# Designing a minibinder against an SCO1 family protein

The target is an SCO1 family electron transport protein.

Target sequence: MKNTSFNIILLIFTLTLVACSNGKIESNISATVADFEFTDQHNETFSSEQLKGDWWIAYFFYTNCKMVCPQTTANIVNVQATLRDAGMTPPIIGFSVDPDFDTPAVLQDFAAIYDANFENMTFLTGYDFDKIKELSNKSFKTVLDGGGPEDHVYAHSTSFFLINPKGEVIKRYDGLSKLDYENLIADAKKVM

Starting binder: DEIERIIEILRAIAKAAVKAAQYYWYRYYYEDDKDDDDYEYNEAMYYYYWRRFQALLRLIAALR

In silico complex, binder last:
């Protein structure tokens, strides 16, 4: 009777189809990225739908930052280069928290000066501050407020975020800590 | 043409400024002894080169 062997093979096959969304990664955050449709550094529409089905990385920044943002951008570009050398090119998304100043042209010049590779790194604007504040607070579970220690300084996360193919934020890394964003690279190697 | 050539020169100067800022950031942020005389100098040089980078970025935007 071949039906019994077929059913066992089918059962084994269905058991091996376990979702790879979080894999072997120990999650430290549980959130879902809200759908968005924003403008990239090429002044083209970028939809969150383009990210579905892929693992991707996100961070927050702005070009007028007076504090640590310069170093997080340098570090995310180093993450990009390191992943590429390992054969991985996940989407990497930078969300500007100062969209009125960070126009597509400003973002293109900013990213080019840091040697970002636009093949898989995208810098987003084309929304107002209330929209990106809502995304940061609800979708990334991080604080985004105007009026840090200086009146015109935005208080935003310096973290890098790993998002799975379902759009779930599964892990947050300190973008200023080389050890911690090297853990991002190690986790990427497990699932990408 | 001439405007795009000027922008490329300004980008190159801005890249040098951001590399200088990154050098002083590394010394300023990751130094073990914040009471060292070099700490305050490295902090000042970081902000000096970062401010120059931002001015160049704004100038490039104005030329476009």

All structures and changes in binding described here are computed, and none has been measured.

## Trial 1: Trp50Tyr/Leu57Thr

Problem: On the binder's third helix, Trp50 packs against target Cys65 and Pro70 and hydrogen-bonds to the Cys65 backbone, while Leu57 touches target Thr63, Asp109 and Phe110. What happens when both become smaller and more polar?

Solution: Predicted affinity falls sharply, and the model cannot place the binder reliably. Lost nonpolar surface is a plausible cause, but either change could be responsible. The starting design remains the parent, the design to beat.

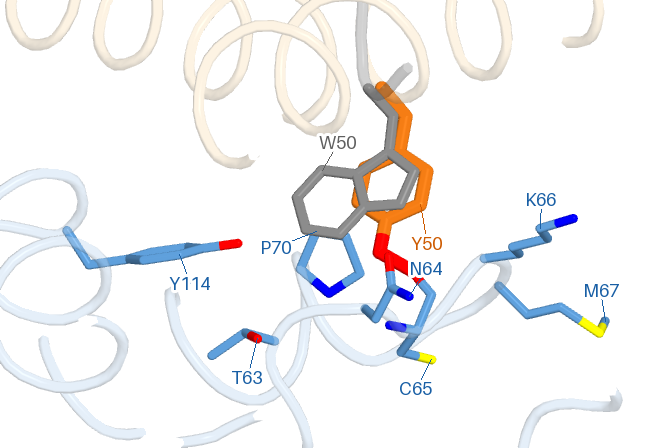
Trp50Tyr near target Cys65 and Pro70, with the old side chain in gray, the new one in orange and target residues in blue. These views use one predicted model apiece and draw its polar contacts as dashes; the text counts only contacts that most of the models share.

## Trial 2: Ala61Asp

Problem: Binder Ala61, late in the third helix, only grazes target Val106. How does an acid fare here?

Solution: The change is predicted to be harmless, but no improvement. Asp61 rests against Val106, probably at an edge where its charge can stay in water. The parent stays.

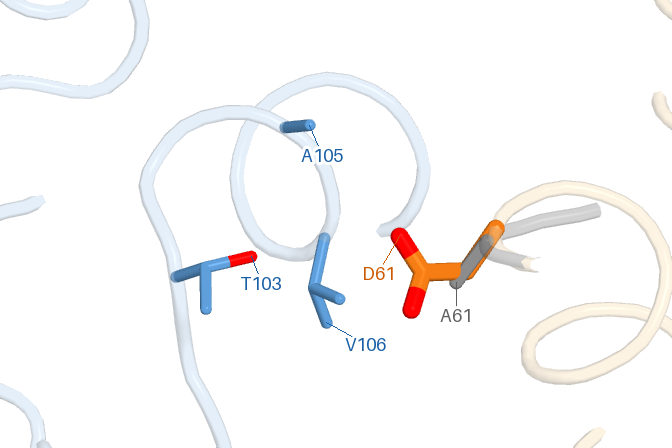
Ala61Asp beside target Thr103, Ala105 and Val106.

## Trial 3: Ile60Lys

Problem: Neighboring binder Ile60 packs against target Asp109. What does a positive charge do beside that acid?

Solution: The variant is predicted to bind far worse, with no dependable pose, and is dropped. A nearby opposite charge does not guarantee a useful salt bridge, and isoleucine's nonpolar packing may matter more.

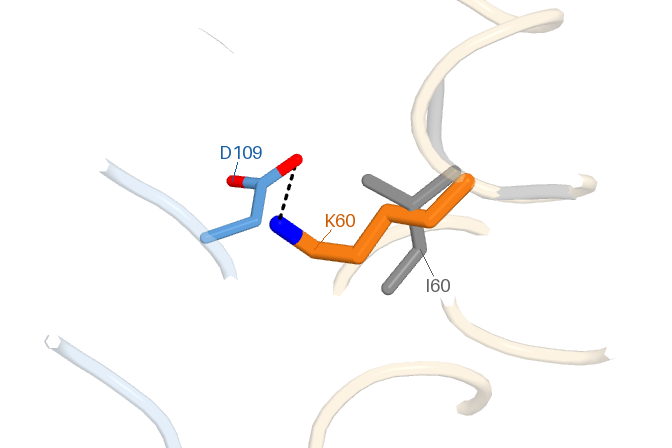
Ile60Lys beside target Asp109.

## Trial 4: Gln22Met

Problem: Gln22, on the binder's first helix, lies against target Ala74. Does a nonpolar side chain of similar length make a difference?

Solution: Predicted affinity holds about level. Met22 reaches target Pro70 and Gln71 as well as Ala74, so broader contact need not bring a gain. The parent keeps Gln22.

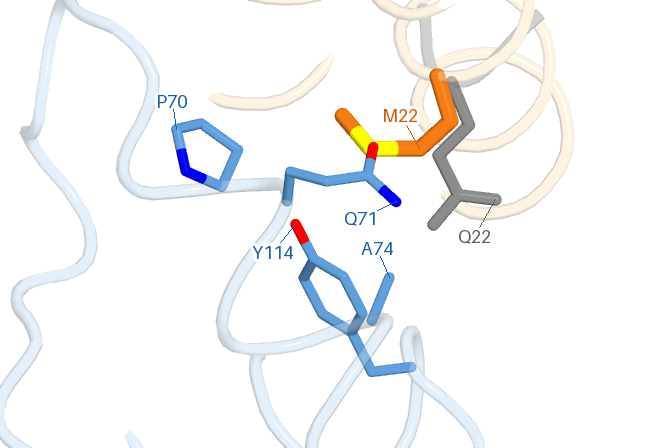
Gln22Met near target Pro70, Gln71 and Ala74.

## Trial 5: Arg11Glu

Problem: Arg11, on the binder's first helix, packs against target Asp109 and forms a salt bridge with it. What follows from reversing its charge?

Solution: The predicted effect is strongly negative, and no trustworthy pose emerges. Glutamate presumably replaces attraction to Asp109 with repulsion. Arg11 stays.

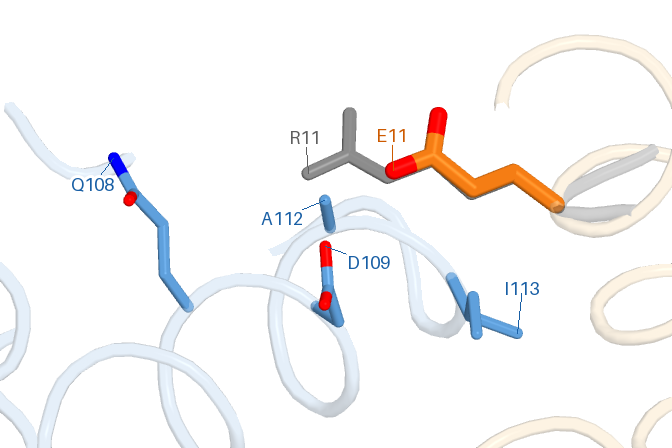
Arg11Glu, overlaid on the parent's pose, near target Asp109 and Ile113.

## Trial 6: Tyr46Gln

Problem: Tyr46, on the binder's third helix, hydrogen-bonds to the backbone of target Met67. How does glutamine compare?

Solution: This design is predicted to bind better and becomes the parent. Gln46 makes no persistent contact with the target. Binder Trp25 also leaves target Val68, and binder Tyr30 loses its hydrogen bond to the target Leu176 backbone. These losses do not explain the gain, though removing a bulky ring may let the binder settle differently.

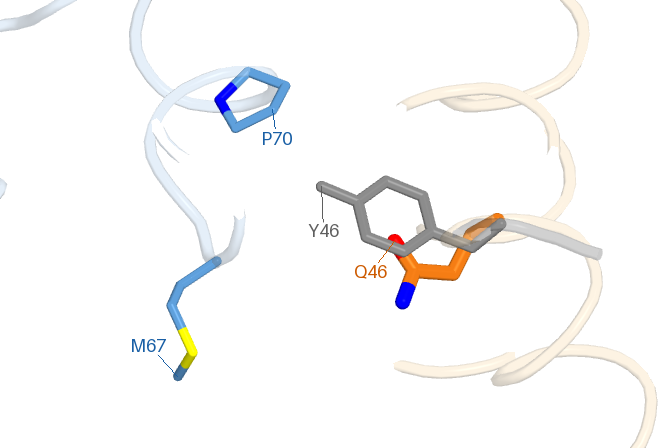
Tyr46Gln near target Met67 and Pro70.

## Trial 7: Arg11Trp

Problem: In this parent, binder Arg11 packs against target Asp109 and Ile113 and keeps its salt bridge to Asp109. What does a large aromatic ring do in its place?

Solution: By the model, the variant is much less likely to bind, and its placement is uncertain. Tryptophan offers ample surface but no positive charge, which suggests that bulk cannot replace the salt bridge. The parent stands.

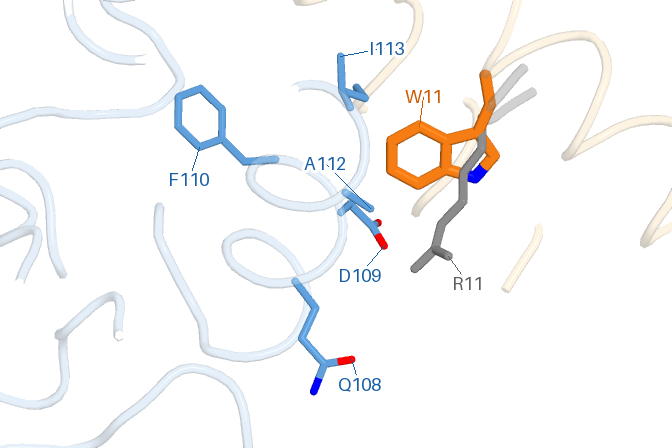
Arg11Trp near target Asp109, Ala112 and Ile113.

## Trial 8: Tyr29Glu

Problem: Tyr29, at the end of the binder's first helix, brushes target Leu176. Does swapping its ring for an acid matter?

Solution: The predicted effect is neutral. Glu29 has no lasting target contact, so the ring apparently contributed little. The parent is unchanged.

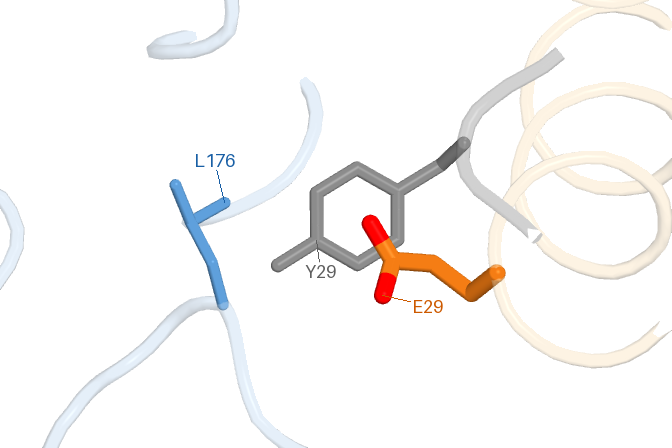
Tyr29Glu near target Leu176.

## Trial 9: Arg11Glu

Problem: Binder Arg11 still touches target Ile113 and pairs with Asp109. How does charge reversal fare in a parent carrying Gln46?

Solution: Predicted affinity again falls steeply, with no reliable pose, and the change is discarded. The same result in both backgrounds supports the importance of the charge pair.

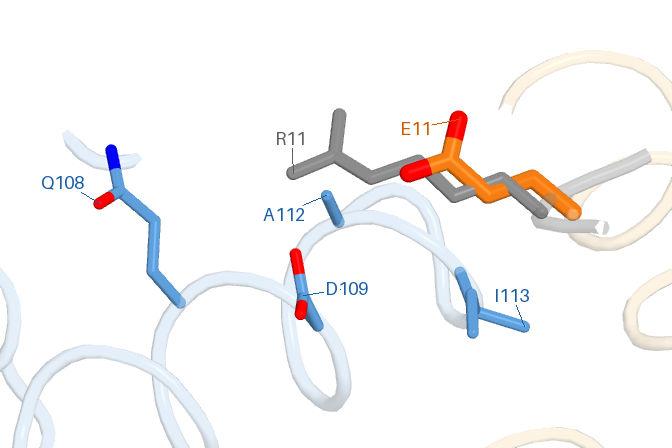
Arg11Glu beside target Gln108, Asp109 and Ile113.

## Trial 10: Tyr29Glu/Phe53Tyr

Problem: Binder Tyr29 grazes target Leu176, while Phe53, on the third helix, packs against target Phe110, Ile113 and Tyr114. What happens when the first becomes acidic and the second gains a hydroxyl?

Solution: The pair is predicted to be helpful, and both changes enter the parent. Tyr53 keeps Ile113 and Tyr114 but leaves Phe110, while Glu29 skims target residues Leu176 to Lys178. Binder Trp25 gains packing on target Asn75 and Lys178, and binder Tyr26 hydrogen-bonds to target Asn78. Binder Trp50 lets go of target Cys65 and Lys66.

Since Tyr29Glu alone was neutral, Phe53Tyr is the likelier contributor, perhaps by shifting how the binder sits. The two changes may also cooperate.

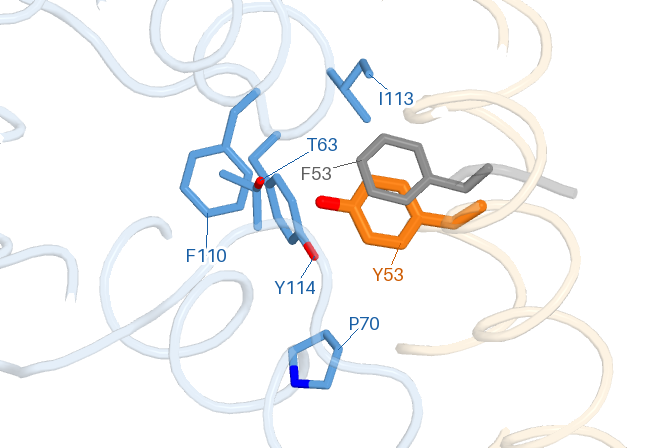
Phe53Tyr among target Pro70, Phe110, Ile113 and Tyr114.

## Trial 11: Tyr26Val

Problem: Tyr26, on the binder's first helix, now hydrogen-bonds to target Asn78 and packs against Lys178. What is the effect of a short, nonpolar valine?

Solution: The variant is predicted to bind about as well. Val26 makes no sustained target contact, while binder Tyr53 gains a hydrogen bond to the target Thr63 backbone. Tyr26's contacts seem dispensable or offset, but with no gain the parent keeps it.

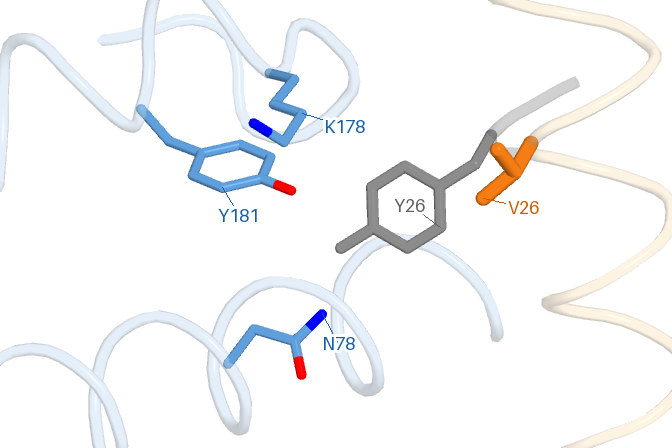
Tyr26Val near target Asn78, Lys178 and Tyr181.

## Trial 12: Gln54Asp

Problem: Gln54, on the binder's third helix, packs against target Asn64 and Cys65 and hydrogen-bonds to the backbone of Thr63 and Cys65. How does aspartate suit this loop?

Solution: The change is predicted to be harmful and is not kept. Asp54 forms a salt bridge with target Lys66 but gives up the backbone hydrogen bonds, and binder Arg58 ends up near the like-charged Lys66. Binder Tyr53 gains a hydrogen bond to target Tyr114, while Trp25 leaves target Asn75. Glutamine probably fits better because it is longer and can donate hydrogen bonds, which charged aspartate cannot.

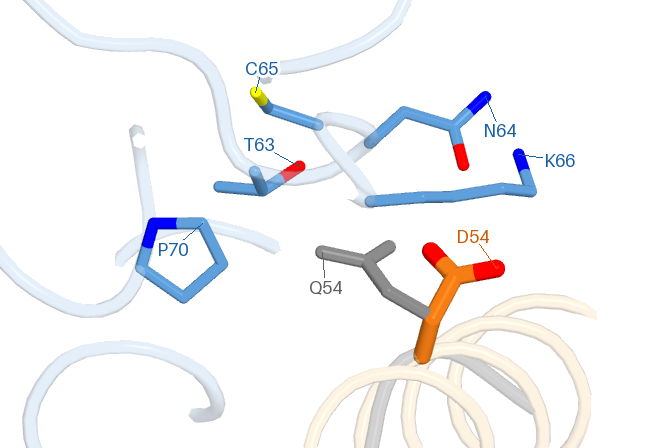
Gln54Asp beside the target loop from Thr63 to Lys66.

## Trial 13: Arg58Phe/Ile60Leu

Problem: On the binder's third helix, Arg58 packs against and hydrogen-bonds to target Asn64, and Ile60 touches target Asp109. What do phenylalanine and leucine bring?

Solution: Predicted affinity hardly moves, so the parent stays. Phe58 packs against target Asn64 and Phe101, and Leu60 keeps the Asp109 contact. Binder Val18 and Trp50 gain packing, while Trp25 and Tyr26 lose contacts, so the effects may cancel. Leucine's tolerance in this pair, unlike lysine's earlier, suggests that position 60 prefers a nonpolar side chain.

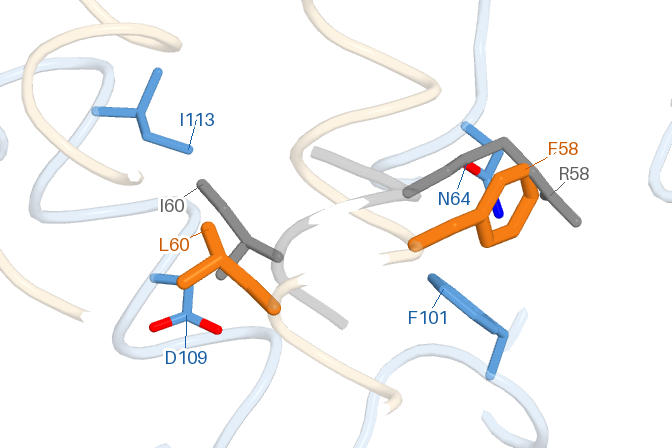
Arg58Phe/Ile60Leu near target Asn64, Phe101 and Asp109.

## Trial 14: Leu57Phe

Problem: In this parent, Leu57 on the binder's third helix packs only against target Thr63. How does a larger, aromatic side chain fare?

Solution: The predicted effect is positive, and Phe57 joins the parent. Its ring keeps Thr63 and reaches target Val106, Asp109, Phe110 and Ile113, apparently filling a largely nonpolar hollow that leucine left partly empty. Binder Tyr53 also gains a hydrogen bond to target Tyr114, while binder Gln54 loses its packing on target Cys65.

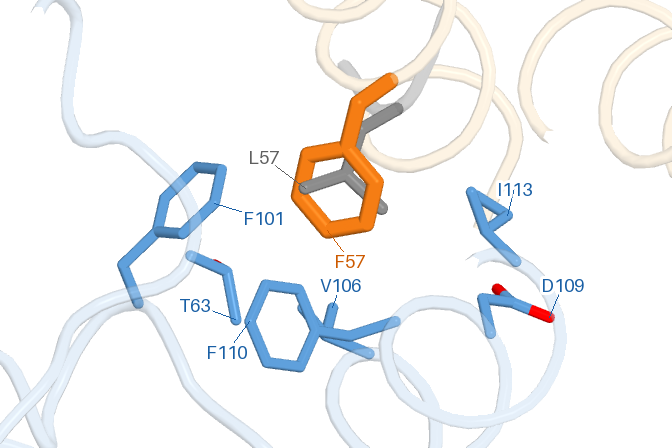
Leu57Phe among target Thr63, Val106, Phe110 and Ile113.

## Trial 15: Arg11Met/Trp50Gln

Problem: Binder Arg11 pairs with target Asp109 and touches Ile113. Binder Trp50 now packs against target Pro70, Gln71, Ala74 and Tyr114 and hydrogen-bonds to Gln71. What happens with methionine and glutamine in their places?

Solution: The design is predicted to bind much worse and is set aside. Met11 preserves the packing but cannot form the salt bridge. Gln50 keeps Pro70 and hydrogen-bonds to the target Met67 backbone, losing tryptophan's other contacts. Binder Tyr53 also loses its Pro70 packing and Tyr114 hydrogen bond. Both the missing charge and the missing ring are plausible causes, and this trial cannot separate them.

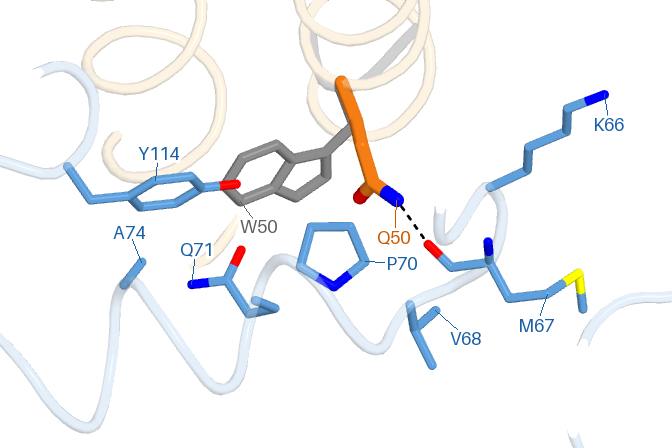
Trp50Gln near target Met67, Pro70, Gln71 and Tyr114.

## Trial 16: Gln22Thr/Gln46Ser

Problem: Binder Gln22 rests against target Ala74, and binder Gln46 just reaches target Gln71. What comes of shortening both?

Solution: By the model, binding is about as likely as before, and the parent is retained. Thr22 grazes Gln71 and Ala74, and Ser46 grazes Gln71. Binder Trp25 gains packing on target Leu176, and binder Tyr26 a hydrogen bond to target Tyr181. Neither glutamine appears essential.

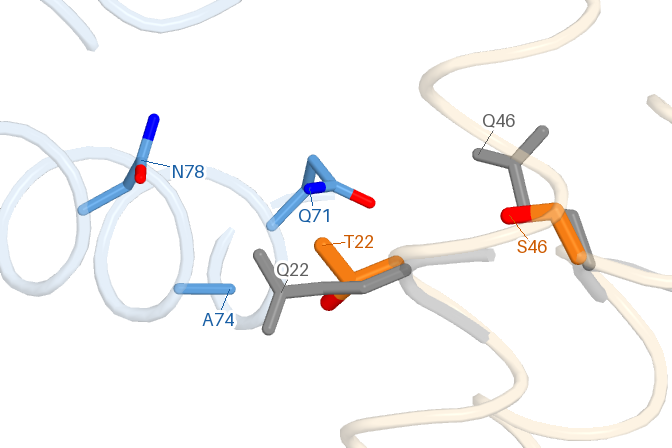
Gln22Thr/Gln46Ser near target Gln71, Ala74 and Asn78.

## Trial 17: Ala16Glu

Problem: Ala16, on the binder's first helix, has no regular contact with the target. Does a negative charge here matter?

Solution: The change is predicted to be harmless, without benefit, and is not adopted. Glu16 also stays clear of the target. The salt bridge between binder Lys19 and target Asp115 disappears, perhaps because Glu16 competes for the lysine, at no evident cost.

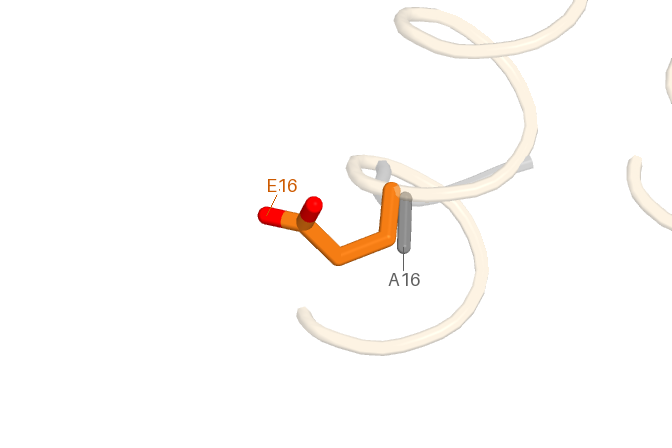
Ala16Glu, with no target residue close enough to be drawn.

## The resulting design

The best design comes from trial 14 and carries Tyr29Glu/Tyr46Gln/Phe53Tyr/Leu57Phe. It is predicted to bind far better than the start, with a confidently modelled interface.

Final binder: DEIERIIEILRAIAKAAVKAAQYYWYRYEYEDDKDDDDYEYNEAMQYYYWRRYQALFRLIAALR

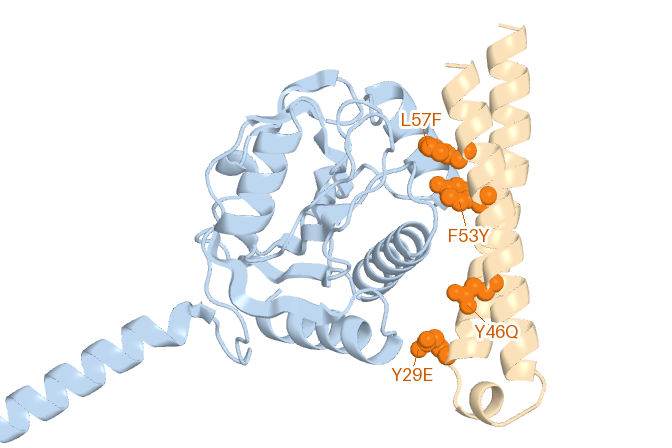
The final complex, with the target in pale blue, the binder in pale orange and side chains that differ from the start as orange spheres.

## What this target wants

The predictions favor an aromatic stripe along the binder's third helix. Phe57 fills the hollow by target Val106, Phe110 and Ile113, Tyr53 packs against target Ile113 and hydrogen-bonds to Tyr114, and Trp50 covers target Pro70 and Ala74. Alongside them, Gln54 suits the backbone of the target loop around Cys65, and position 60 appears to need a nonpolar side chain.

On the first helix, the predictions favor arginine at position 11, paired with target Asp109. Binder Arg64 and Lys15 add salt bridges to target Asp109 and Asp115, and Ala14, Val18 and Trp25 add packing, although none of these was varied. Positions 16, 22, 26, 29, 58 and 61 look more forgiving, and position 46 does better with a modest polar side chain than with tyrosine.

The predictions argue against giving up Arg11, placing lysine at 60, or trading Gln54's backbone hydrogen bonds for a salt bridge. Shrinking Trp50 or the residue at 57 also looks risky, though that was tried only in combinations.